# Changing a minibinder against a bacterial antidote protein

The target, a putative addiction module antidote protein from bacteria: MVKVADLPTFDLAEILDSEAAIGEYLNLVLEEDDSAELAHALGVIARARGMTQISQEAGISREALYKALRSNASPRFDTISKVLHALGLKLTIVRA

The starting minibinder, 89 residues long: SEEEERERKKKEMVALLAKLTKELNDVLDEIKKKKSMKEKKKVFKENAEKLKKLAKELGELFEVMDELGISGYRDLRQGVKILKHRFGQ

Structure prediction before any mutation:
Amino acid sequence: MVKVADLPTFDLAEILDSEAAIGEYLNLVLEEDDSAELAHALGVIARARGMTQISQEAGISREALYKALRSNASPRFDTISKVLHALGLKLTIVRA
Amino acid sequence: SEEEERERKKKEMVALLAKLTKELNDVLDEIKKKKSMKEKKKVFKENAEKLKKLAKELGELFEVMDELGISGYRDLRQGVKILKHRFGQ
């Protein structure tokens, strides 16, 4: 009965309007410990900030960035680290 | 029957999801139209109570949908969590 065409779309990038919102989103995703979800999240954030800018700051070609951040991708950690650095973010290790 | 009533409730929940999502998108579209961060922050603050109410209602709706076995809507679910955190919920 319910069809996909009858549902409004929602673009998560629309609410990622600050560094705090981006950090909150990434923290929620990282709690799930799922690399496919992390790749998707970074893709949403890169779209919100601009793929060209992130590509330039991360030192990764736009094609490579797009492929690495597709849903269900398993990007290398050095790619993740470069993208996080381009976003002005650092990972901190805390003891439980 | 119980199965027919359960399916009717599922349809009601998805219809409500569509309605609330449209209301959320309408507010976000008003913010998107502004060109400066100062103006975007002003519109966000002017609509803060509406956004807070929508985030609460959507969060409650997703809880019911989970009980009914309705999965999906990954980005909307995450967006609602982010909005609730911004309002200290």

The site combines the target's N-terminal stretch with nearby helices. Binder helix 1 follows that stretch, setting Leu24 on target Phe10 and Leu28 on target Ile15. Binder helix 3 covers target Leu12, Ile15 and Tyr25 and reaches a polar rim formed by target Asp17, Glu24, Glu32, Glu37 and His40.

All structures and effects here come from comparing computed models, not from measurement. Each mutant is judged against the parent, the best design so far.

## L24F/R74K/L83R

Applied to this binder, L24F/R74K/L83R is predicted to be highly detrimental to binding. In the parent, Leu24 rests on target Phe10, Arg74 forms a salt bridge with target Glu37, and Leu83 grazes target Ile15. The mutant cannot be placed reliably, so its contacts are unknown and no single change can be blamed.

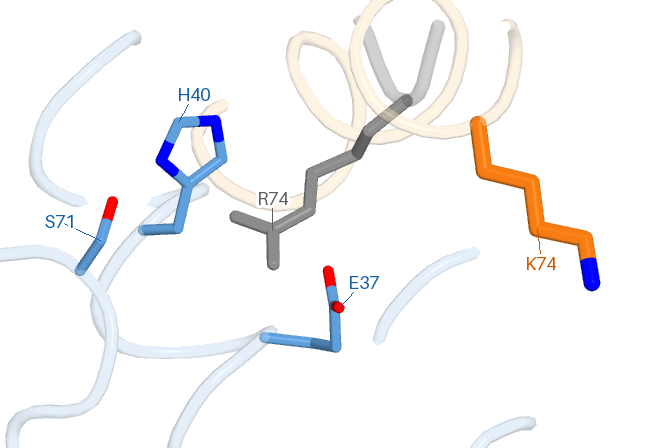
R74K on the parent's pose, with the old side chain gray, the new one orange, and target Glu37, His40 and Ser71 blue. In every panel, a dashed line is a polar contact in that particular model; a bond that most other predictions lack is treated as absent in the text.

## I82A/H85F/R86K

In predicted binding, the I82A/H85F/R86K mutant is severely impaired. The parent's Ile82 lies against target Ile15 and Tyr25, while its His85 hydrogen-bonds to target Glu24 and its Arg86 pairs with target Asp17. Alanine could leave a hydrophobic gap, and phenylalanine cannot keep that hydrogen bond, but the new pose is uncertain.

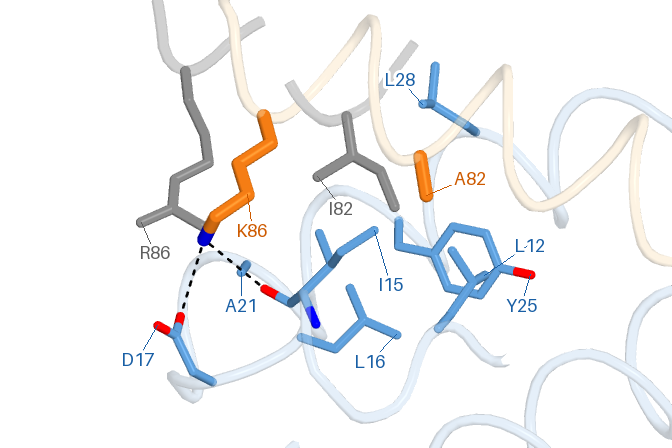
I82A and R86K with target Ile15, Asp17 and Tyr25.

## A18K/S71D/I82A

Following A18K/S71D/I82A, the target is expected to be bound far more weakly than by the parent. Binder Ala18 originally touches target Pro8, where lysine may be too long, and binder Ser71 has no lasting partner. No dependable pose emerges, though shortening Ile82 is again a suspect.

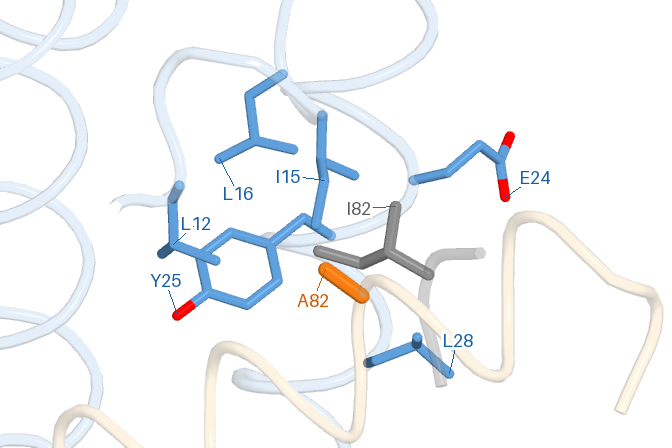
I82A with target Leu12, Ile15 and Tyr25.

## L28M/R74Y/D75Y

L28M/R74Y/D75Y likely makes the binder neither tighter nor looser, so the parent stays. Binder Met28 keeps leucine's contact with target Ile15. Binder Tyr74 trades the salt bridge to target Glu37 for packing against Glu32 and Glu37. Binder Tyr75 hydrogen-bonds to target Glu37 instead of His40 and leaves target Leu12. The new contacts may offset these losses and others, including binder Lys32's salt bridge to target Glu14.

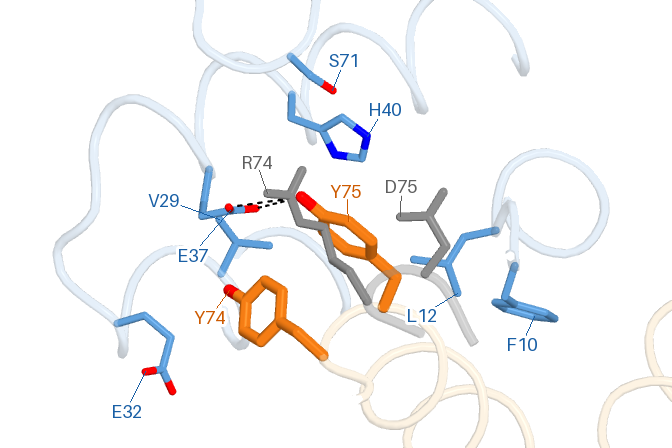
R74Y and D75Y with target Leu12, Glu32, Glu37 and His40.

## R77K/I82A/R86L

For R77K/I82A/R86L, the modelled interface binds far worse. The parent's Arg77 has no consistent contact, but leucine cannot replace Arg86 in its salt bridge to target Asp17, and binder Ile82 again loses bulk. Either loss could matter, and the mutant's placement is too uncertain to separate them.

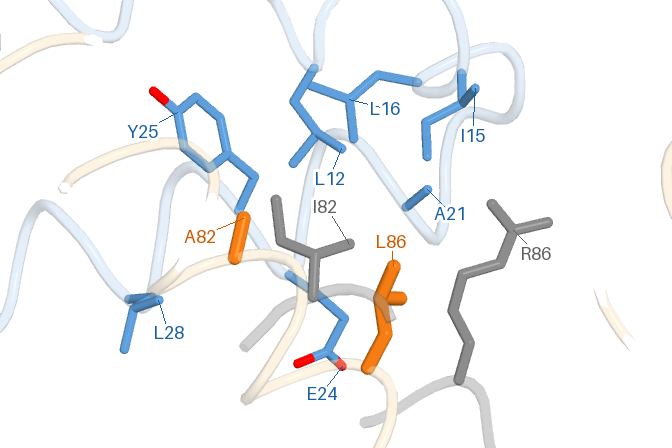
I82A and R86L with target Ile15, Ala21 and Tyr25.

## A18G/L28N/Y73K

A18G/L28N/Y73K is predicted to harm binding. The parent's Ala18, Leu28 and Tyr73 meet target Pro8, Ile15 and Leu7, respectively. Each replacement is smaller or more polar, which probably suits these nonpolar partners less well, although there is no trustworthy pose to check.

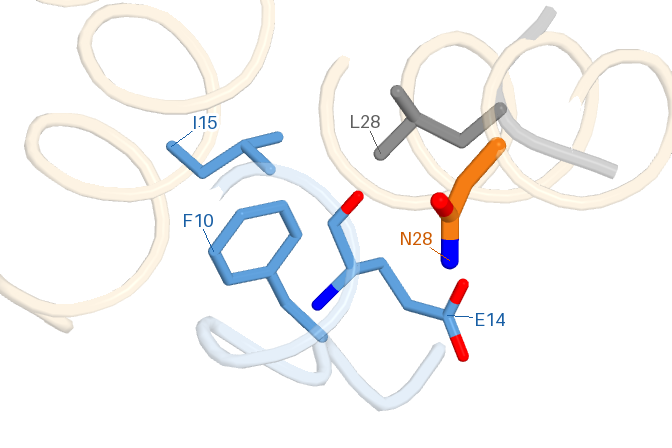
L28N on the parent's pose, with target Phe10, Glu14 and Ile15.

## A18E/D75T/I82F

Binding-wise, the A18E/D75T/I82F mutant is computed to be impaired. It puts a charge where binder Ala18 meets target Pro8, alters the hydrogen-bond partner of target His40, and introduces a rigid ring where binder Ile82 fits against target Ile15 and Tyr25. With the pose unresolved, the individual effects remain unknown.

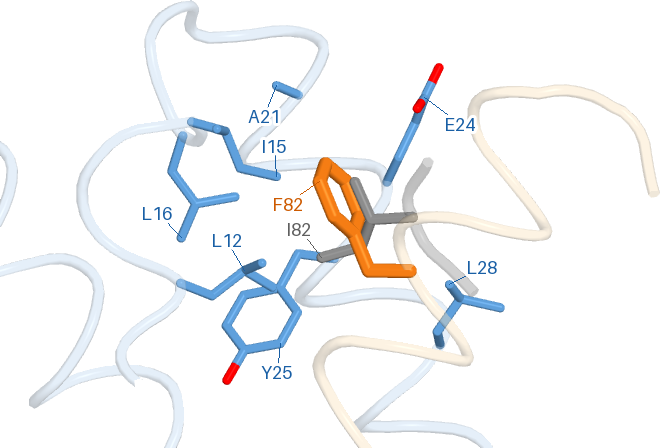
I82F with target Leu12, Ile15 and Tyr25.

## L28F/D29E/I82A

After L28F/D29E/I82A, the target is predicted to be held much less well than by the parent. Binder Asp29 has no regular partner, whereas binder Leu28 and Ile82 both touch target Ile15. Enlarging one and shrinking the other may spoil that shared packing, but the mutant finds no convincing placement.

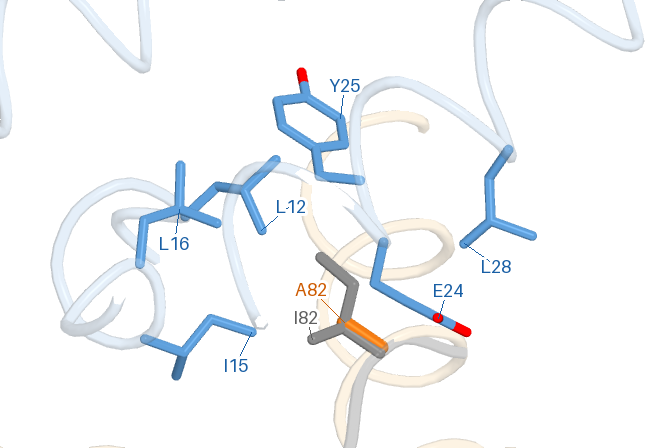
I82A on the parent's pose, with target Ile15, Leu16 and Tyr25.

## L28W

L28W likely makes a far looser binder than the parent. Because this change comes alone, the effect belongs to binder position 28. Leucine fits against target Ile15, and tryptophan's broad ring system may be too bulky there, an inference with no reliable new pose behind it.

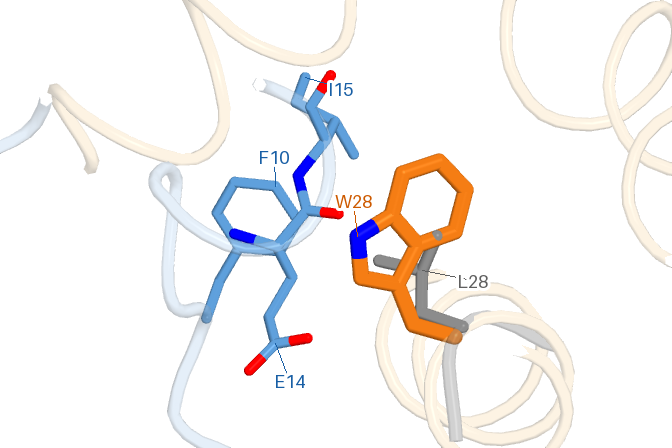
L28W on the parent's pose, with target Phe10, Glu14 and Ile15.

## K11E/S71D/H85E

For K11E/S71D/H85E, the computed interface binds better, and this mutant becomes the parent. Binder Glu11 only brushes target Met1, where lysine packed, and binder position 71 still lacks a stable contact. Binder Glu85 loses histidine's hydrogen bond to target Glu24 and puts like charges together.

These contacts do not explain the gain. It may arise nearby, where binder Asp75, Ile82 and Leu83 gain packing on target His40, Ala21 and Ile15, respectively, although other contacts disappear.

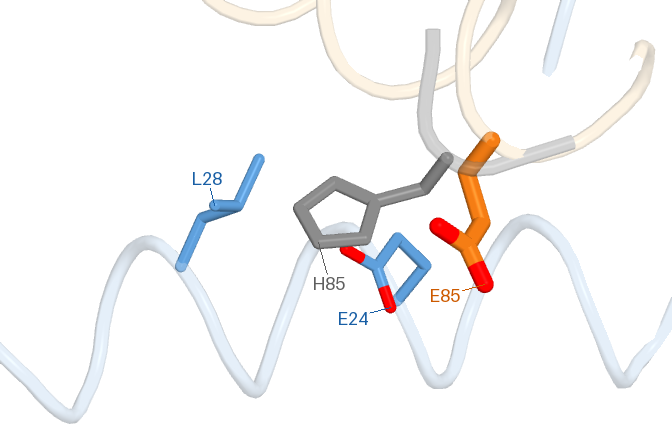
H85E with target Glu24 and Leu28.

## E11K/A18S/R86L

Applied to the new parent, E11K/A18S/R86L is predicted to be very damaging to binding. It restores lysine near target Met1, adds a hydroxyl where binder Ala18 now meets target Leu7, and removes the charge paired with target Asp17. The modelled complex is too doubtful to show which matters most.

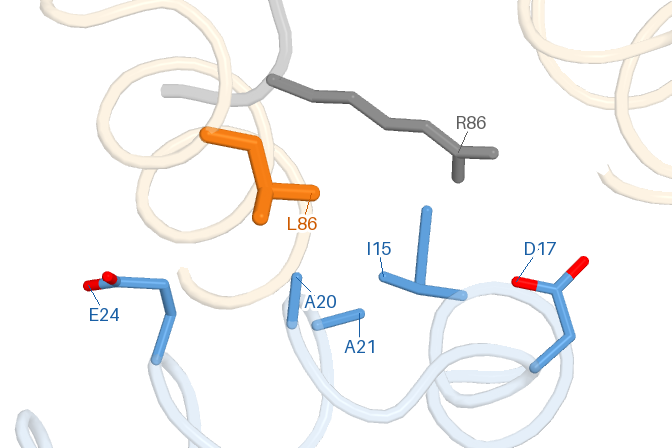
R86L with target Ile15, Asp17 and Ala20.

## D75T

In predicted binding, the D75T mutant is improved, and it is carried forward. Binder Asp75 touches target Leu12 and hydrogen-bonds to target His40, whereas Thr75 nestles against target Phe10 and Leu12. An uncharged side chain with a methyl group plausibly suits this hydrophobic patch better. The same change appeared in A18E/D75T/I82F, a reminder that a losing combination can contain a useful change.

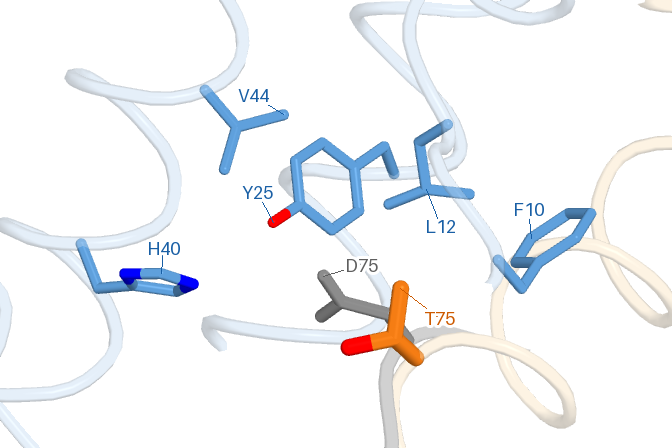
D75T with target Phe10, Leu12 and His40.

## L28W/I82A/E85F

Following L28W/I82A/E85F, the target is expected to be bound far worse than by the parent. There, binder Leu28 contacts target Phe10, Glu14 and Ile15, binder Ile82 spans target Ile15, Ala21, Glu24 and Tyr25, and binder Glu85 adjoins target Glu24. Any relief of charge repulsion seems outweighed by disturbed packing, though the new arrangement is unclear.

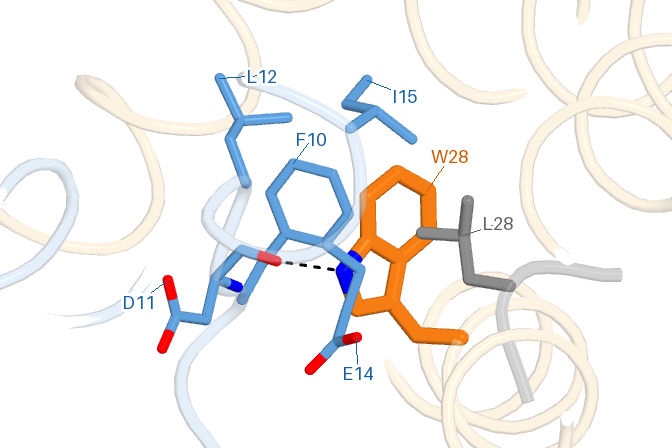
L28W with target Phe10, Leu12 and Ile15.

## Q78R

Q78R likely loosens binding relative to the parent. Binder Gln78 lies against target Tyr25 and Leu28 and hydrogen-bonds to target Glu37. Arginine keeps that packing, reaches target Val29 and forms a salt bridge with Glu37, so its own contacts do not explain the decline. Its length may disturb its neighbours: binder Arg74 leaves target Glu32 and pairs with target Asp34, and binder Ile82 loses target Ala21.

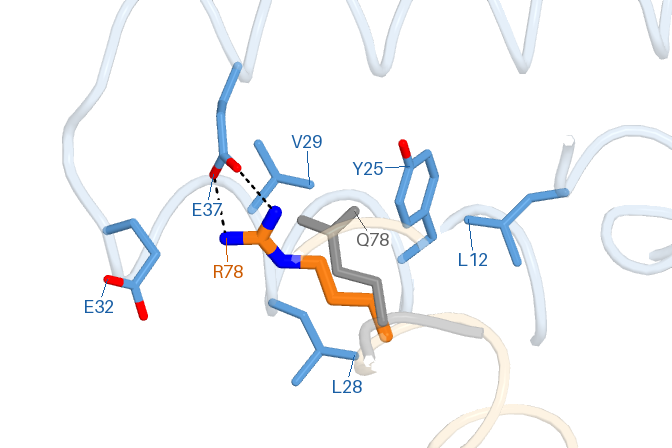
Q78R with target Tyr25, Leu28, Val29 and Glu37.

## L28W/E85F/R86K

For L28W/E85F/R86K, the predicted interface binds much worse. Yet binder Trp28 adds a hydrogen bond to the backbone of target Asp11, Phe85 meets target Ala20 as well as Glu24, and Lys86 keeps the salt bridge to target Asp17. Meanwhile, binder Gln78 and Ile82 lose packing on target Tyr25 and Ala21, respectively. Tryptophan, harmful on its own earlier, may make its contacts at the expense of the wider fit.

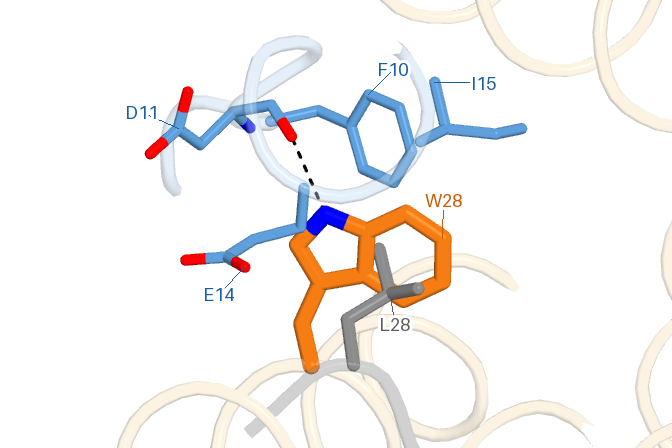
L28W with target Phe10, Asp11, Glu14 and Ile15.

## G69A/G72R/R86K

G69A/G72R/R86K is predicted to be strongly beneficial for binding, and the mutant becomes the parent. Neither glycine had a persistent contact. Now binder Arg72 hydrogen-bonds to the backbone of target Val4 and leans on target Thr9, while binder Ala69 skims Val4. Binder Lys86 gives up the salt bridge to target Asp17 and only grazes target Ile15.

The binder also shifts, bringing its Leu17 onto target Val4 and its Thr21 onto target Thr9. Arginine's reach may secure the target's N-terminal stretch, and replacing glycines may steady helix 3, but no mutant separates these contributions.

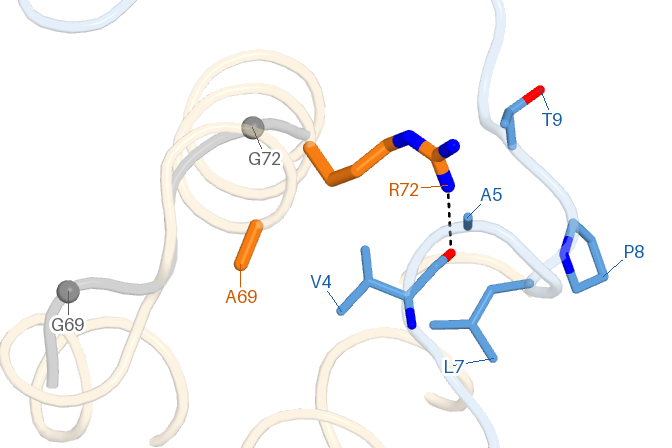
G72R and G69A, with the old binder laid onto the new pose, beside target Val4, Ala5 and Thr9.

## T21N/R77K/K81A

Binding-wise, the T21N/R77K/K81A mutant is computed to be greatly impaired. Binder Asn21 exchanges threonine's packing on target Pro8 and Thr9 for a hydrogen bond to the Pro8 backbone, and binder Asn25 loses its bond to the Thr9 backbone. The parent's Arg77 now pairs with target Glu32 and Glu37, but lysine holds neither. Binder Ala81 still touches target Leu28 but cannot keep lysine's salt bridge to Glu32. Losses on both helices probably contribute.

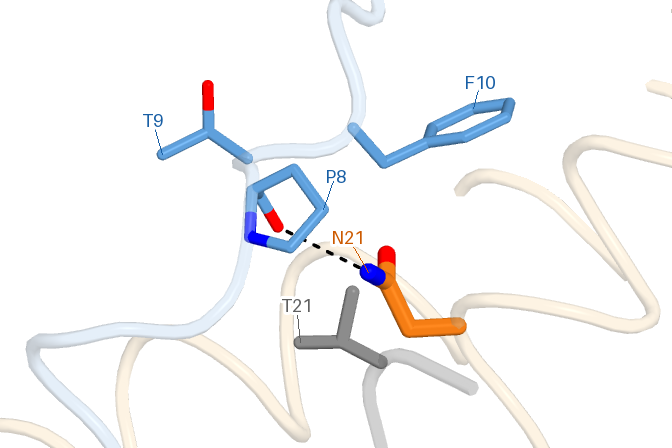
T21N with target Pro8, Thr9 and Phe10.

## The resulting design

The best design carries K11E/G69A/S71D/G72R/D75T/H85E/R86K and is predicted to bind far better than the starting one, with a confidently modelled interface.

Its sequence: SEEEERERKKEEMVALLAKLTKELNDVLDEIKKKKSMKEKKKVFKENAEKLKKLAKELGELFEVMDELAIDRYRTLRQGVKILKEKFGQ

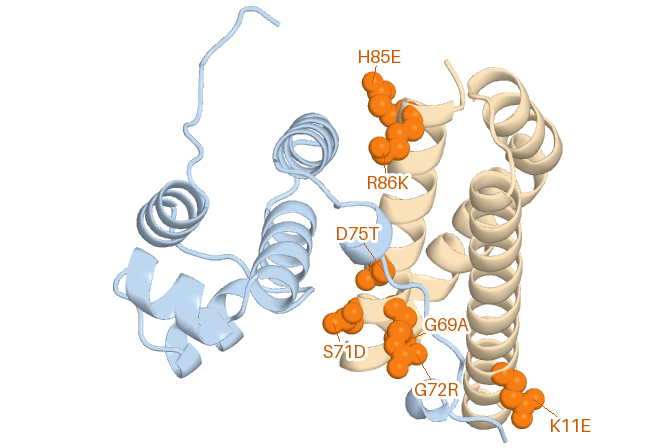
The final complex, with the target pale blue, the binder pale orange and the side chains that differ from the start as orange spheres.

## What this target wants from a binder

The predictions favor moderately sized hydrophobic side chains over target Phe10, Leu12, Ile15 and Tyr25, supplied by binder Leu24, Leu28, Leu76 and Ile82. Beside them, threonine is preferred to aspartate at binder position 75, and in the final model it also hydrogen-bonds to target His40.

Along the target's N-terminal stretch, the favored design combines packing from binder Val14, Leu17, Ala18, Thr21 and Leu68 with hydrogen bonds from its Asn25 and Arg72 to the target backbone. At the acidic rim, binder Arg74, Arg77 and Lys81 supply positive charge for target Glu32 and Glu37. More charge is not always favored, since glutamine outperforms arginine at binder position 78.

The predictions argue most directly against L28W and Q78R. They also discourage I82A, replacing binder Ala18, and altering binder Thr21, Arg77 and Lys81 together, although that evidence comes only from combined changes.